Client: A phenylalanine in a loop of my target, the DUF4313 domain-containing protein from Mammaliicoccus sciuri, sits among several side chains of my antibody Fv.

The target is: MLKVKFMNNEFELVKAKYNNGRLAILLAEEMDGMKMIAESISVNIPEARFFREMSGEDCENDCFVDHVDGFEYDEVIEWLLENDLIEPLKHFQAFGFAKSGFNNYIAVRFKEDKLKLMEDY

The starting Fv is: VH: QVQLVESGGGVVQPGRSLRLSCAASGFTLRDDVMHWVRQAPGKGLEWVAVMVMFFNVADYVDSVKGRFTISRDNSKNTLYLQMNRLRAEDTAVYYCARSVLDDPDSDDPQLVLSIKVWGQGTTVTVSS VL: DIQMTQSPSSLSASVGDRVTITCRASQGIYIFLGWYQQKPGKAPKRLIYAASNLDSGVPSRFSGSGSGTEFTLTISSVQPEDFVTYYCLQFLEESLTFGGGTKVEIK

The two are predicted to dock like this:
């Protein structure tokens, strides 16, 4: 179980898979003995590829970061970095850039040791 | 109008330090990706360093790791390259460069980020 | 690291000639390649982004093609101002790499 504090509230980070097999990262809270999804950190953009996927690497720990209502996009990314959840964003194009609707999205790579602490949803 | 102006180049002895500056105008450093690129006399272009401004994260070509540090001052809209323990092979024109985000195909969600805006360069000469 | 092999290192041409410059990547980089022009004593100028997209203000005699590992810059009818140096640059991965450059000289 991986518990985190996101924007002054306590949650559990859980992992799942979208229908296309891509990683999903979600914030959960307990309500009446049940896990309820409060927010999605990830977003599925199936038509977009991860940059390292194009060079032949396995990208199972990669996902695009969602825009979370009420928060700046950089705040969510900074939160991921501050909690040591993702690989450092070095270099020019970290793990991917994509558009969907009216927004641009950045891909990140979650650390394997952190993913192992997250329960499946 | 977007401009990048480098300064701080000069002639120094091996082992000494220099700090290069890149003053940005016509835009505010935000979600930009900024680079230092160098060119030795009569040679090709070599990428030196990048700063991803959004995340305040930097990386370097292996030959300068541990010696060079890229940094910024948002209040001055300025990027820096601190160059320590300079060597003769660091002699070059140093360019500051800015990446832009392009949408190459409206039917494909893939975006690309590549260098477009360059400064005029500042010359660093390391000789005894 | 992704290595970029640019060829030729130099070529000679007459005004009006078709000029072709090639870059080969050591691994697949999809369309994450740009072409740059550099005049003596000046900073590089972007000509082509994402392998084939002409930057604004660049003359239509320039074109780029390729994806994956092999890329080509073509000048359909070289003009006097085109006798300068050209570089490719890969921007897929963490370490950016330039090709070695191609100097286009007047014959």
């Amino acid at each position: 179980m991986l518990k985190v504090k996101f924007m002054n509230n306590e949650f559990e980070l859980v992992k799942a898979k979208y229908n296309n097999g891509r990683l999903a990262i979600l914030l959960a809270e307990e309500m009446d003995g049940m896990k309820m999804i409060a927010e999605s950190i990830s977003v599925n953009i199936p038509e977009a590829r991860f940059f390292r996927e194009m060079s032949g690497e396995d990208c199972e720990n990669d996902c695009f970061v969602d825009h979370v209502d009420g928060f700046e996009y950089d705040e969510v990314i900074e939160w991921l970095l501050e909690n040591d959840l993702i690989e450092p964003l070095k270099h020019f194009q970290a793990f991917g850039f994509a558009k969907s609707g009216f927004n641009n999205y950045i891909a990140v790579r979650f650390k394997e040791d952190k993913l192992k602490l997250m329960e499946d949803y | 109008q977007v401009q990048l102006v480098e300064s701080g180049g000069g002639v120094v002895q091996p082992g000494r330090s220099l700090r290069l500056s890149c003053a940005a105008s016509g835009f505010t450093l935000r979600d930009d990706v900024m680079h230092w690129v160098r060119q030795a006399p009569g040679k090709g272009l070599e990428w030196v360093a990048v700063m991803v401004m959004f995340f305040n994260v930097a990386d370097y070509v292996d030959s300068v790791k541990g010696r060079f540090t890229i940094s910024r001052d948002n209040s001055k809209n300025t990027l820096y390259l601190q160059m320590n323990r300079l060597r003769a092979e660091d002699t070059a024109v140093y360019y500051c460069a800015r990446s832009v985000l392009d949408d190459p195909d409206s039917d494909d969600p893939q975006l690309v980020l590549s260098i477009k805006v360059w400064g005029q360069g500042t010359t660093v000469t390391v000789s005894s | 690291d992704i290595q970029m092999t640019q060829s030729p290192s130099s070529l000679s041409a007459s005004v009006g000639d078709r000029v072709t410059i090639t870059c080969r990547a050591s691994q697949g980089i999809y369309i994450f390649l740009g072409w740059y022009q550099q005049k003596p004593g000046k900073a590089p100028k972007r000509l082509i982004y994402a392998a084939s997209n002409l930057d604004s203000g660049v003359p239509s005699r320039f074109s780029g093609s390729g994806s994956g590992t092999e890329f080509t810059l073509t000048i359909s009818s070289v003009q006097p101002e085109d006798f300068v140096t050209y570089y490719c640059l890969q921007f897929l991965e963490e370490s950016l790499t330039f090709g070695g450059g191609t100097k286009v000289e007047i014959k």

Consultant: That is Phe92. Target residues carry no prefix, H: and L: mark the antibody chains, and numbering is sequential along each. Each design is compared with the parent, the best so far. All structures and binding effects here are predictions, not experimental findings.

Client: Would L:Tyr30Arg likely compromise the hold on the target?

Consultant: Yes, it likely would. This CDR-L1 tyrosine packs on Met54, and the variant has no reliable pose. A flexible, charged arginine may cover methionine less well than a ring.

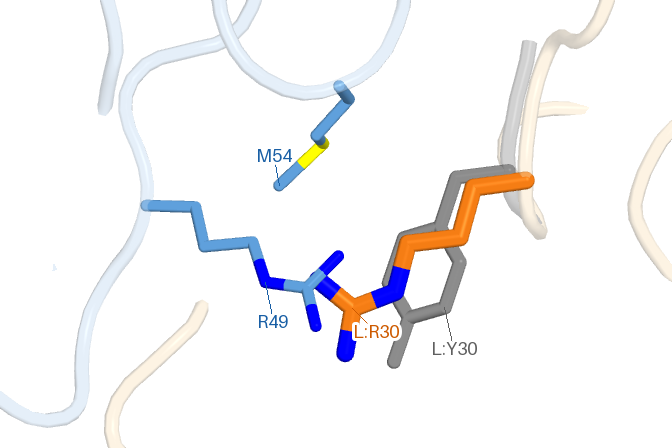
L:Tyr30Arg near Arg49 and Met54, with old side chains gray, new ones orange and target residues blue. In every panel, a dashed line is a polar contact in that particular model; the text goes by what most predictions agree on, which may be fewer bonds.

Client: Predict the outcome of H:Val57Ile with H:Asp105Glu on complex formation.

Consultant: It is predicted to be disfavoured. H:Val57 in CDR-H2 rests on Leu89, while H:Asp105 in CDR-H3 grazes Lys99. Both swaps simply add a carbon, and with the variant's placement uncertain, the contacts offer no explanation.

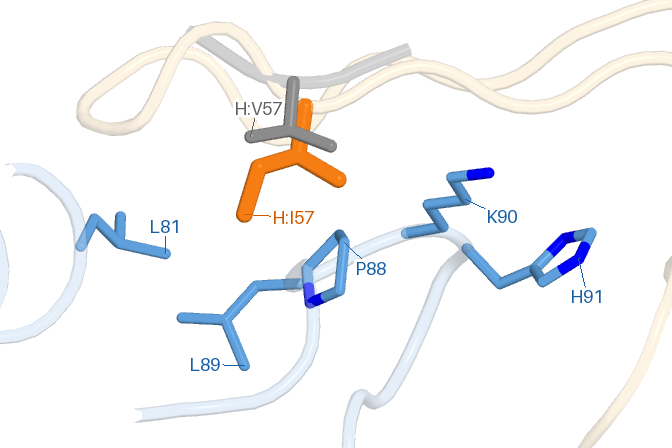
H:Val57Ile overlaid on the parent's pose, near Leu81, Leu89 and Lys90.

Client: Tell me whether H:Gln110Trp with H:Ser114Tyr affects binding.

Consultant: It seems to: predicted binding weakens. In CDR-H3, H:Gln110 packs on Met54 and hydrogen-bonds to the backbone of Arg49 and Phe97; H:Ser114 has no lasting contact. No dependable pose emerges. Losing the amide could cost those bonds, though either new ring might crowd the loop.

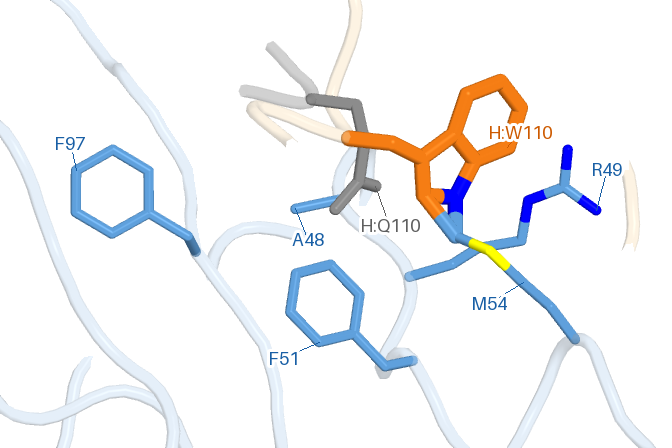
H:Gln110Trp near Arg49, Met54 and Phe97.

Client: Does H:Pro109Val help or hurt?

Consultant: Neither, by prediction. This CDR-H3 proline lies against Glu47, Ala48 and Lys99, pairing backbones with Lys99. Similarly sized valine might do likewise, but its pose is uncertain. The parent stays.

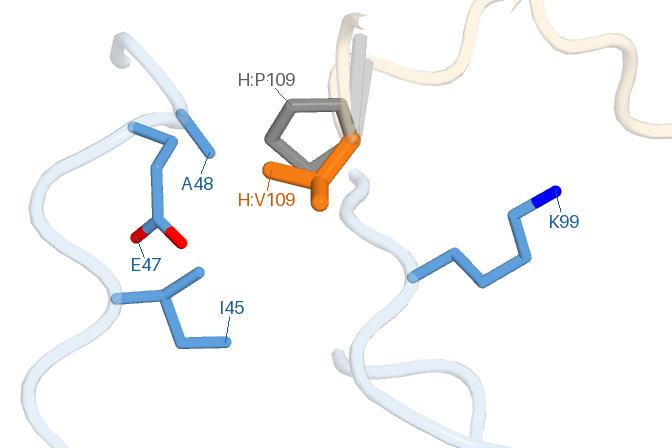
H:Pro109Val near Glu47, Ala48 and Lys99.

Client: Would L:Leu92Ile loosen the hold?

Consultant: Unlikely; the hold probably stays the same. This CDR-L3 leucine only brushes Phe51 and Ser55, and isoleucine only brushes Phe51 and Gln93. Reshaping the side chain apparently adds little, so leucine remains.

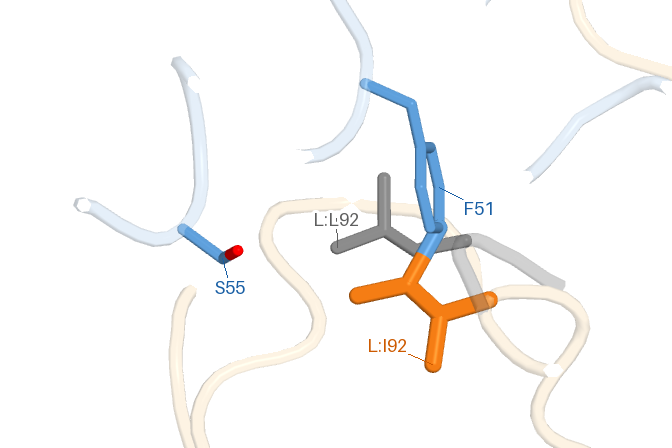
L:Leu92Ile near Phe51 and Ser55.

Client: What does L:Phe91Ser do to complex formation?

Consultant: It is predicted to leave it about unaffected. The CDR-L3 ring packs on target Phe92, and its backbone bonds to Gln93; serine hardly reaches either. H:Pro109 gains contact with Ile45, which may compensate. This swap isn't kept.

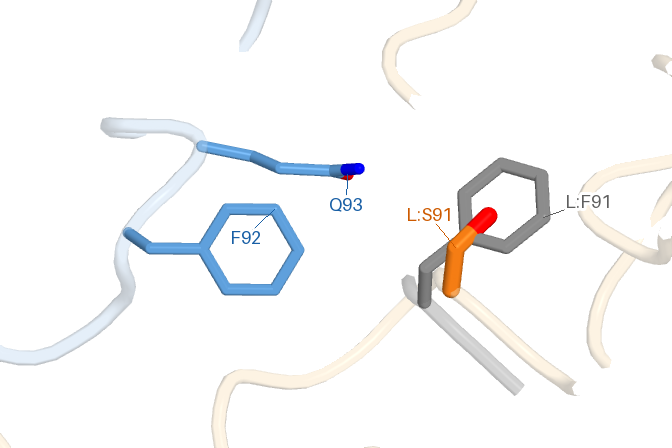
L:Phe91Ser near target Phe92 and Gln93.

Client: Does L:Leu92Phe affect binding?

Consultant: It seems to: predicted binding improves. Where leucine skims Phe51 and Ser55, phenylalanine packs on both, and its backbone hydrogen-bonds to His91. The larger ring probably spans a gap that leucine and isoleucine leave open. This becomes the parent.

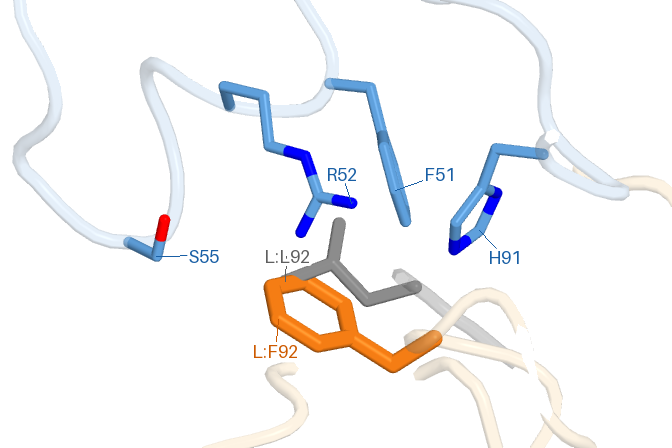
L:Leu92Phe near Phe51, Ser55 and His91.

Client: Does H:Asp59His with H:Leu111Asn help or hurt?

Consultant: It hurts badly, in the prediction. H:Asp59 in CDR-H2 merely grazes Lys90, but H:Leu111 in CDR-H3 pairs backbones with Phe97 and packs on Phe97, Ala98, Lys99 and Asn104. The variant cannot be placed reliably. I suspect the loss of leucine's nonpolar surface, though neither swap appears alone.

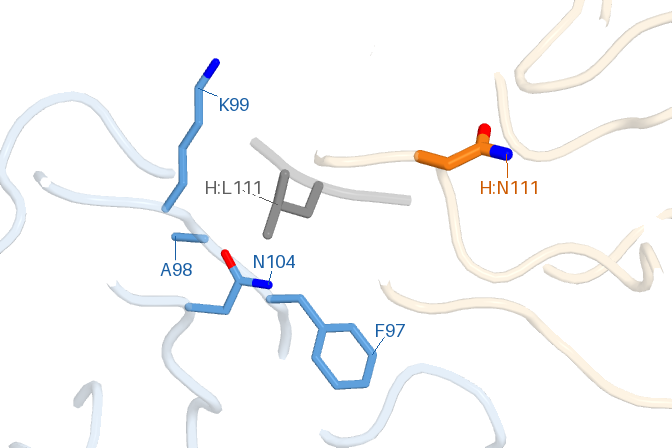
H:Leu111Asn overlaid on the parent's pose, near Phe97, Ala98, Lys99 and Asn104.

Client: Would H:Ser99Leu with H:Ile115Trp compromise the hold?

Consultant: Yes, likely severely. At the base of CDR-H3, H:Ser99 scarcely meets target Phe92, and H:Ile115 makes no consistent contact. The variant's pose is unresolved; extra bulk may distort the loop.

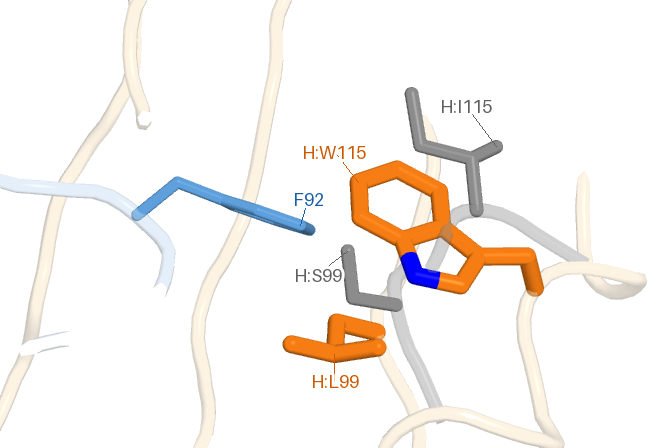
H:Ser99Leu and H:Ile115Trp overlaid on the parent's pose, with target Phe92.

Client: Predict complex formation with L:Phe92Tyr and L:Glu94Phe.

Consultant: It is predicted to be disfavoured. In the parent, L:Phe92 covers Phe51 and Ser55, L:Glu94 packs on His91, and both bond to His91 through their backbones. Without a trustworthy pose, I cannot tell whether the added hydroxyl or the new ring is responsible.

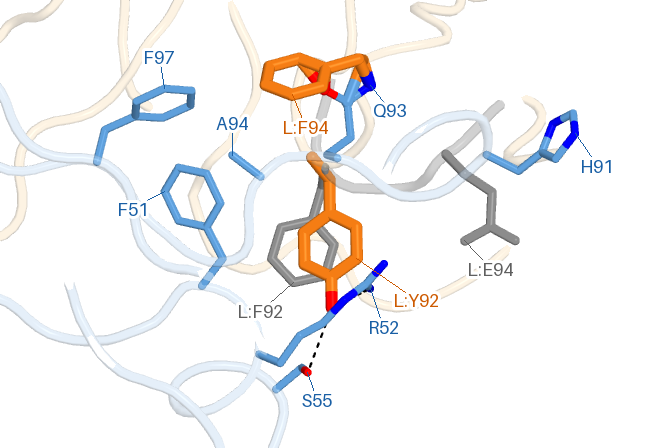
L:Phe92Tyr and L:Glu94Phe near Phe51, Ser55 and His91.

Client: Tell me whether H:Gln110Asn with L:Glu94His affects binding.

Consultant: It seems to: predicted binding improves greatly. In this parent, H:Gln110 touches Met54 and bonds to Phe97's backbone. The shorter asparagine keeps both, adds packing on Ala48 and Arg49, and bonds to Arg49's backbone. L:Glu94 contacts His91, whereas histidine packs on Lys90 and His91 and bonds to the backbone of Leu89 and His91.

Elsewhere, H:Arg30 gains Glu72, H:Phe54 loses Tyr73 and Ile77, and H:Val57 loses Lys90. Both new side chains plausibly suit exposed backbone, but the credit cannot be divided. Both enter the parent.

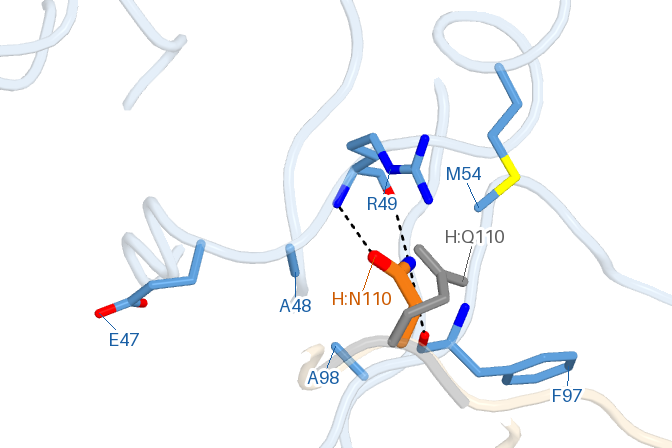
H:Gln110Asn near Ala48, Arg49, Met54 and Phe97.

Client: Does L:Glu93Arg help or hurt?

Consultant: It is predicted to hurt greatly. This CDR-L3 glutamate just grazes target Phe92. Arginine packs on Phe51 and forms a salt bridge with Glu57, but comes close to positive Arg52. L:His94 also loses its Lys90 packing and its bond to His91's backbone. Repulsion and those losses may outweigh the gains.

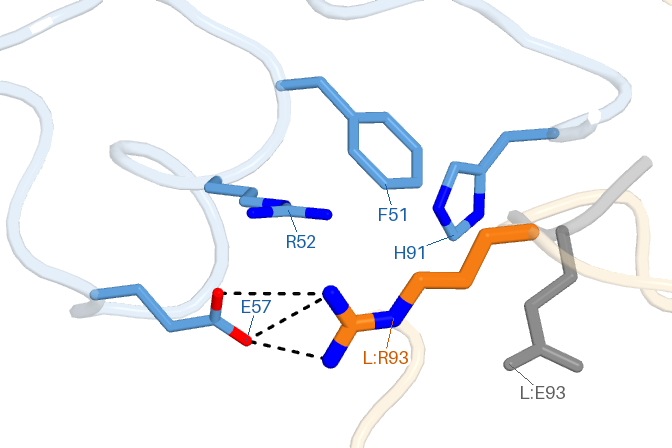
L:Glu93Arg near Phe51, Arg52 and Glu57, with the parent overlaid on the new pose.

Client: Would H:Asp103Glu together with L:Glu93Arg compromise the hold?

Consultant: Yes, likely by a lot. In CDR-H3, glutamate preserves H:Asp103's salt bridge with Lys99. The arginine again bridges to Glu57 while approaching Arg52, and since it does poorly alone, it is the likelier cause.

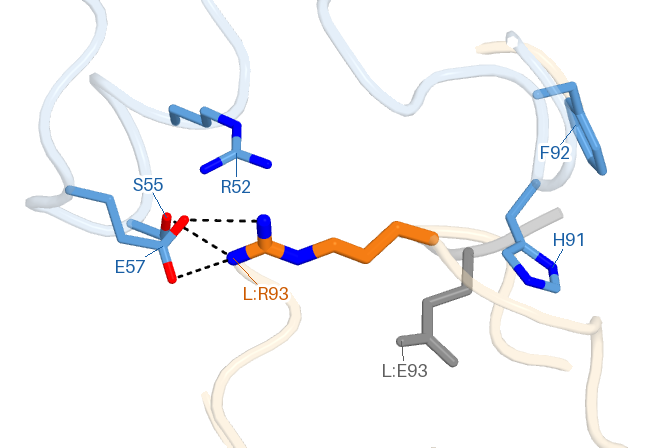
L:Glu93Arg near Arg52 and Glu57, with the parent overlaid on the new pose.

Client: Predict the outcome of H:Asp31Ser with H:Phe54Leu.

Consultant: Complex formation is predicted to be favoured. H:Asp31 in CDR-H1 sits near the like charges of Glu72 and Asp74; serine is neutral and makes no steady contact. In CDR-H2, H:Phe54 packs on Ile106, while leucine packs on Tyr73 and Asp74. Relieved repulsion, a better fit, or both could explain the gain. Both swaps are kept.

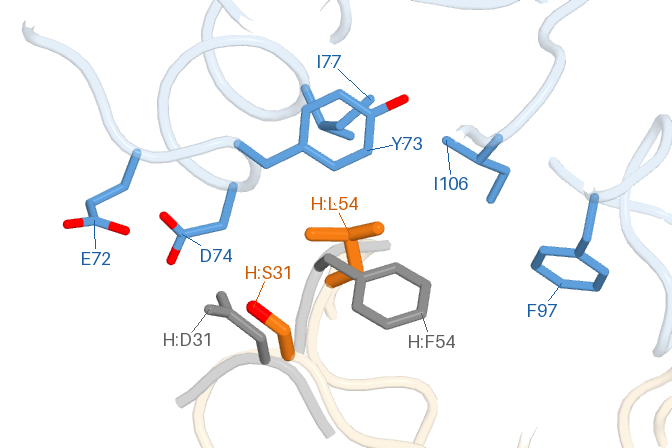
H:Phe54Leu and H:Asp31Ser near Glu72, Tyr73, Asp74 and Ile106.

Client: Which design comes out best?

Consultant: That one, carrying H:Asp31Ser, H:Phe54Leu, H:Gln110Asn, L:Leu92Phe and L:Glu94His. It is predicted to bind far better than the start, with a confidently modelled interface.

Its sequence is: VH: QVQLVESGGGVVQPGRSLRLSCAASGFTLRSDVMHWVRQAPGKGLEWVAVMVMLFNVADYVDSVKGRFTISRDNSKNTLYLQMNRLRAEDTAVYYCARSVLDDPDSDDPNLVLSIKVWGQGTTVTVSS VL: DIQMTQSPSSLSASVGDRVTITCRASQGIYIFLGWYQQKPGKAPKRLIYAASNLDSGVPSRFSGSGSGTEFTLTISSVQPEDFVTYYCLQFFEHSLTFGGGTKVEIK

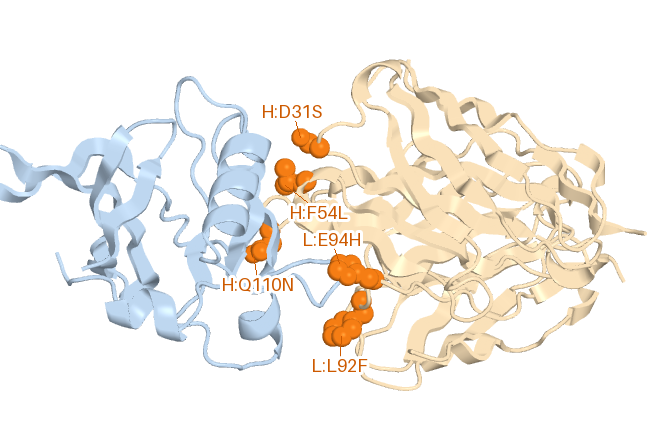
The whole final complex, with the target pale blue, the binder pale orange and changed side chains as orange spheres.

Client: So what does this target want?

Consultant: The predictions favour nonpolar cover for target Phe92, from residues including H:Val33, H:Leu113 and L:Leu96. They also favour rings at L:Phe92 against Phe51 and L:Tyr30 against Met54. H:Phe55 packs among Ile77, Leu81, Leu89 and Ile106, while H:Leu111 lies along Phe97 to Lys99.

Exposed target backbone appears to suit compact hydrogen-bonding side chains, H:Asn110 and L:His94. Charges are complementary, with H:Asp103 at Lys99, H:Asp108 at Arg49 and H:Arg30 at Asp74, and neutral H:Ser31 replaces an acid beside the acidic patch.

The predictions discourage arginine at L:30 or L:93. On the less certain evidence of paired swaps, they also discourage a polar residue at H:111 and added bulk at H:99, H:110, H:114 or H:115.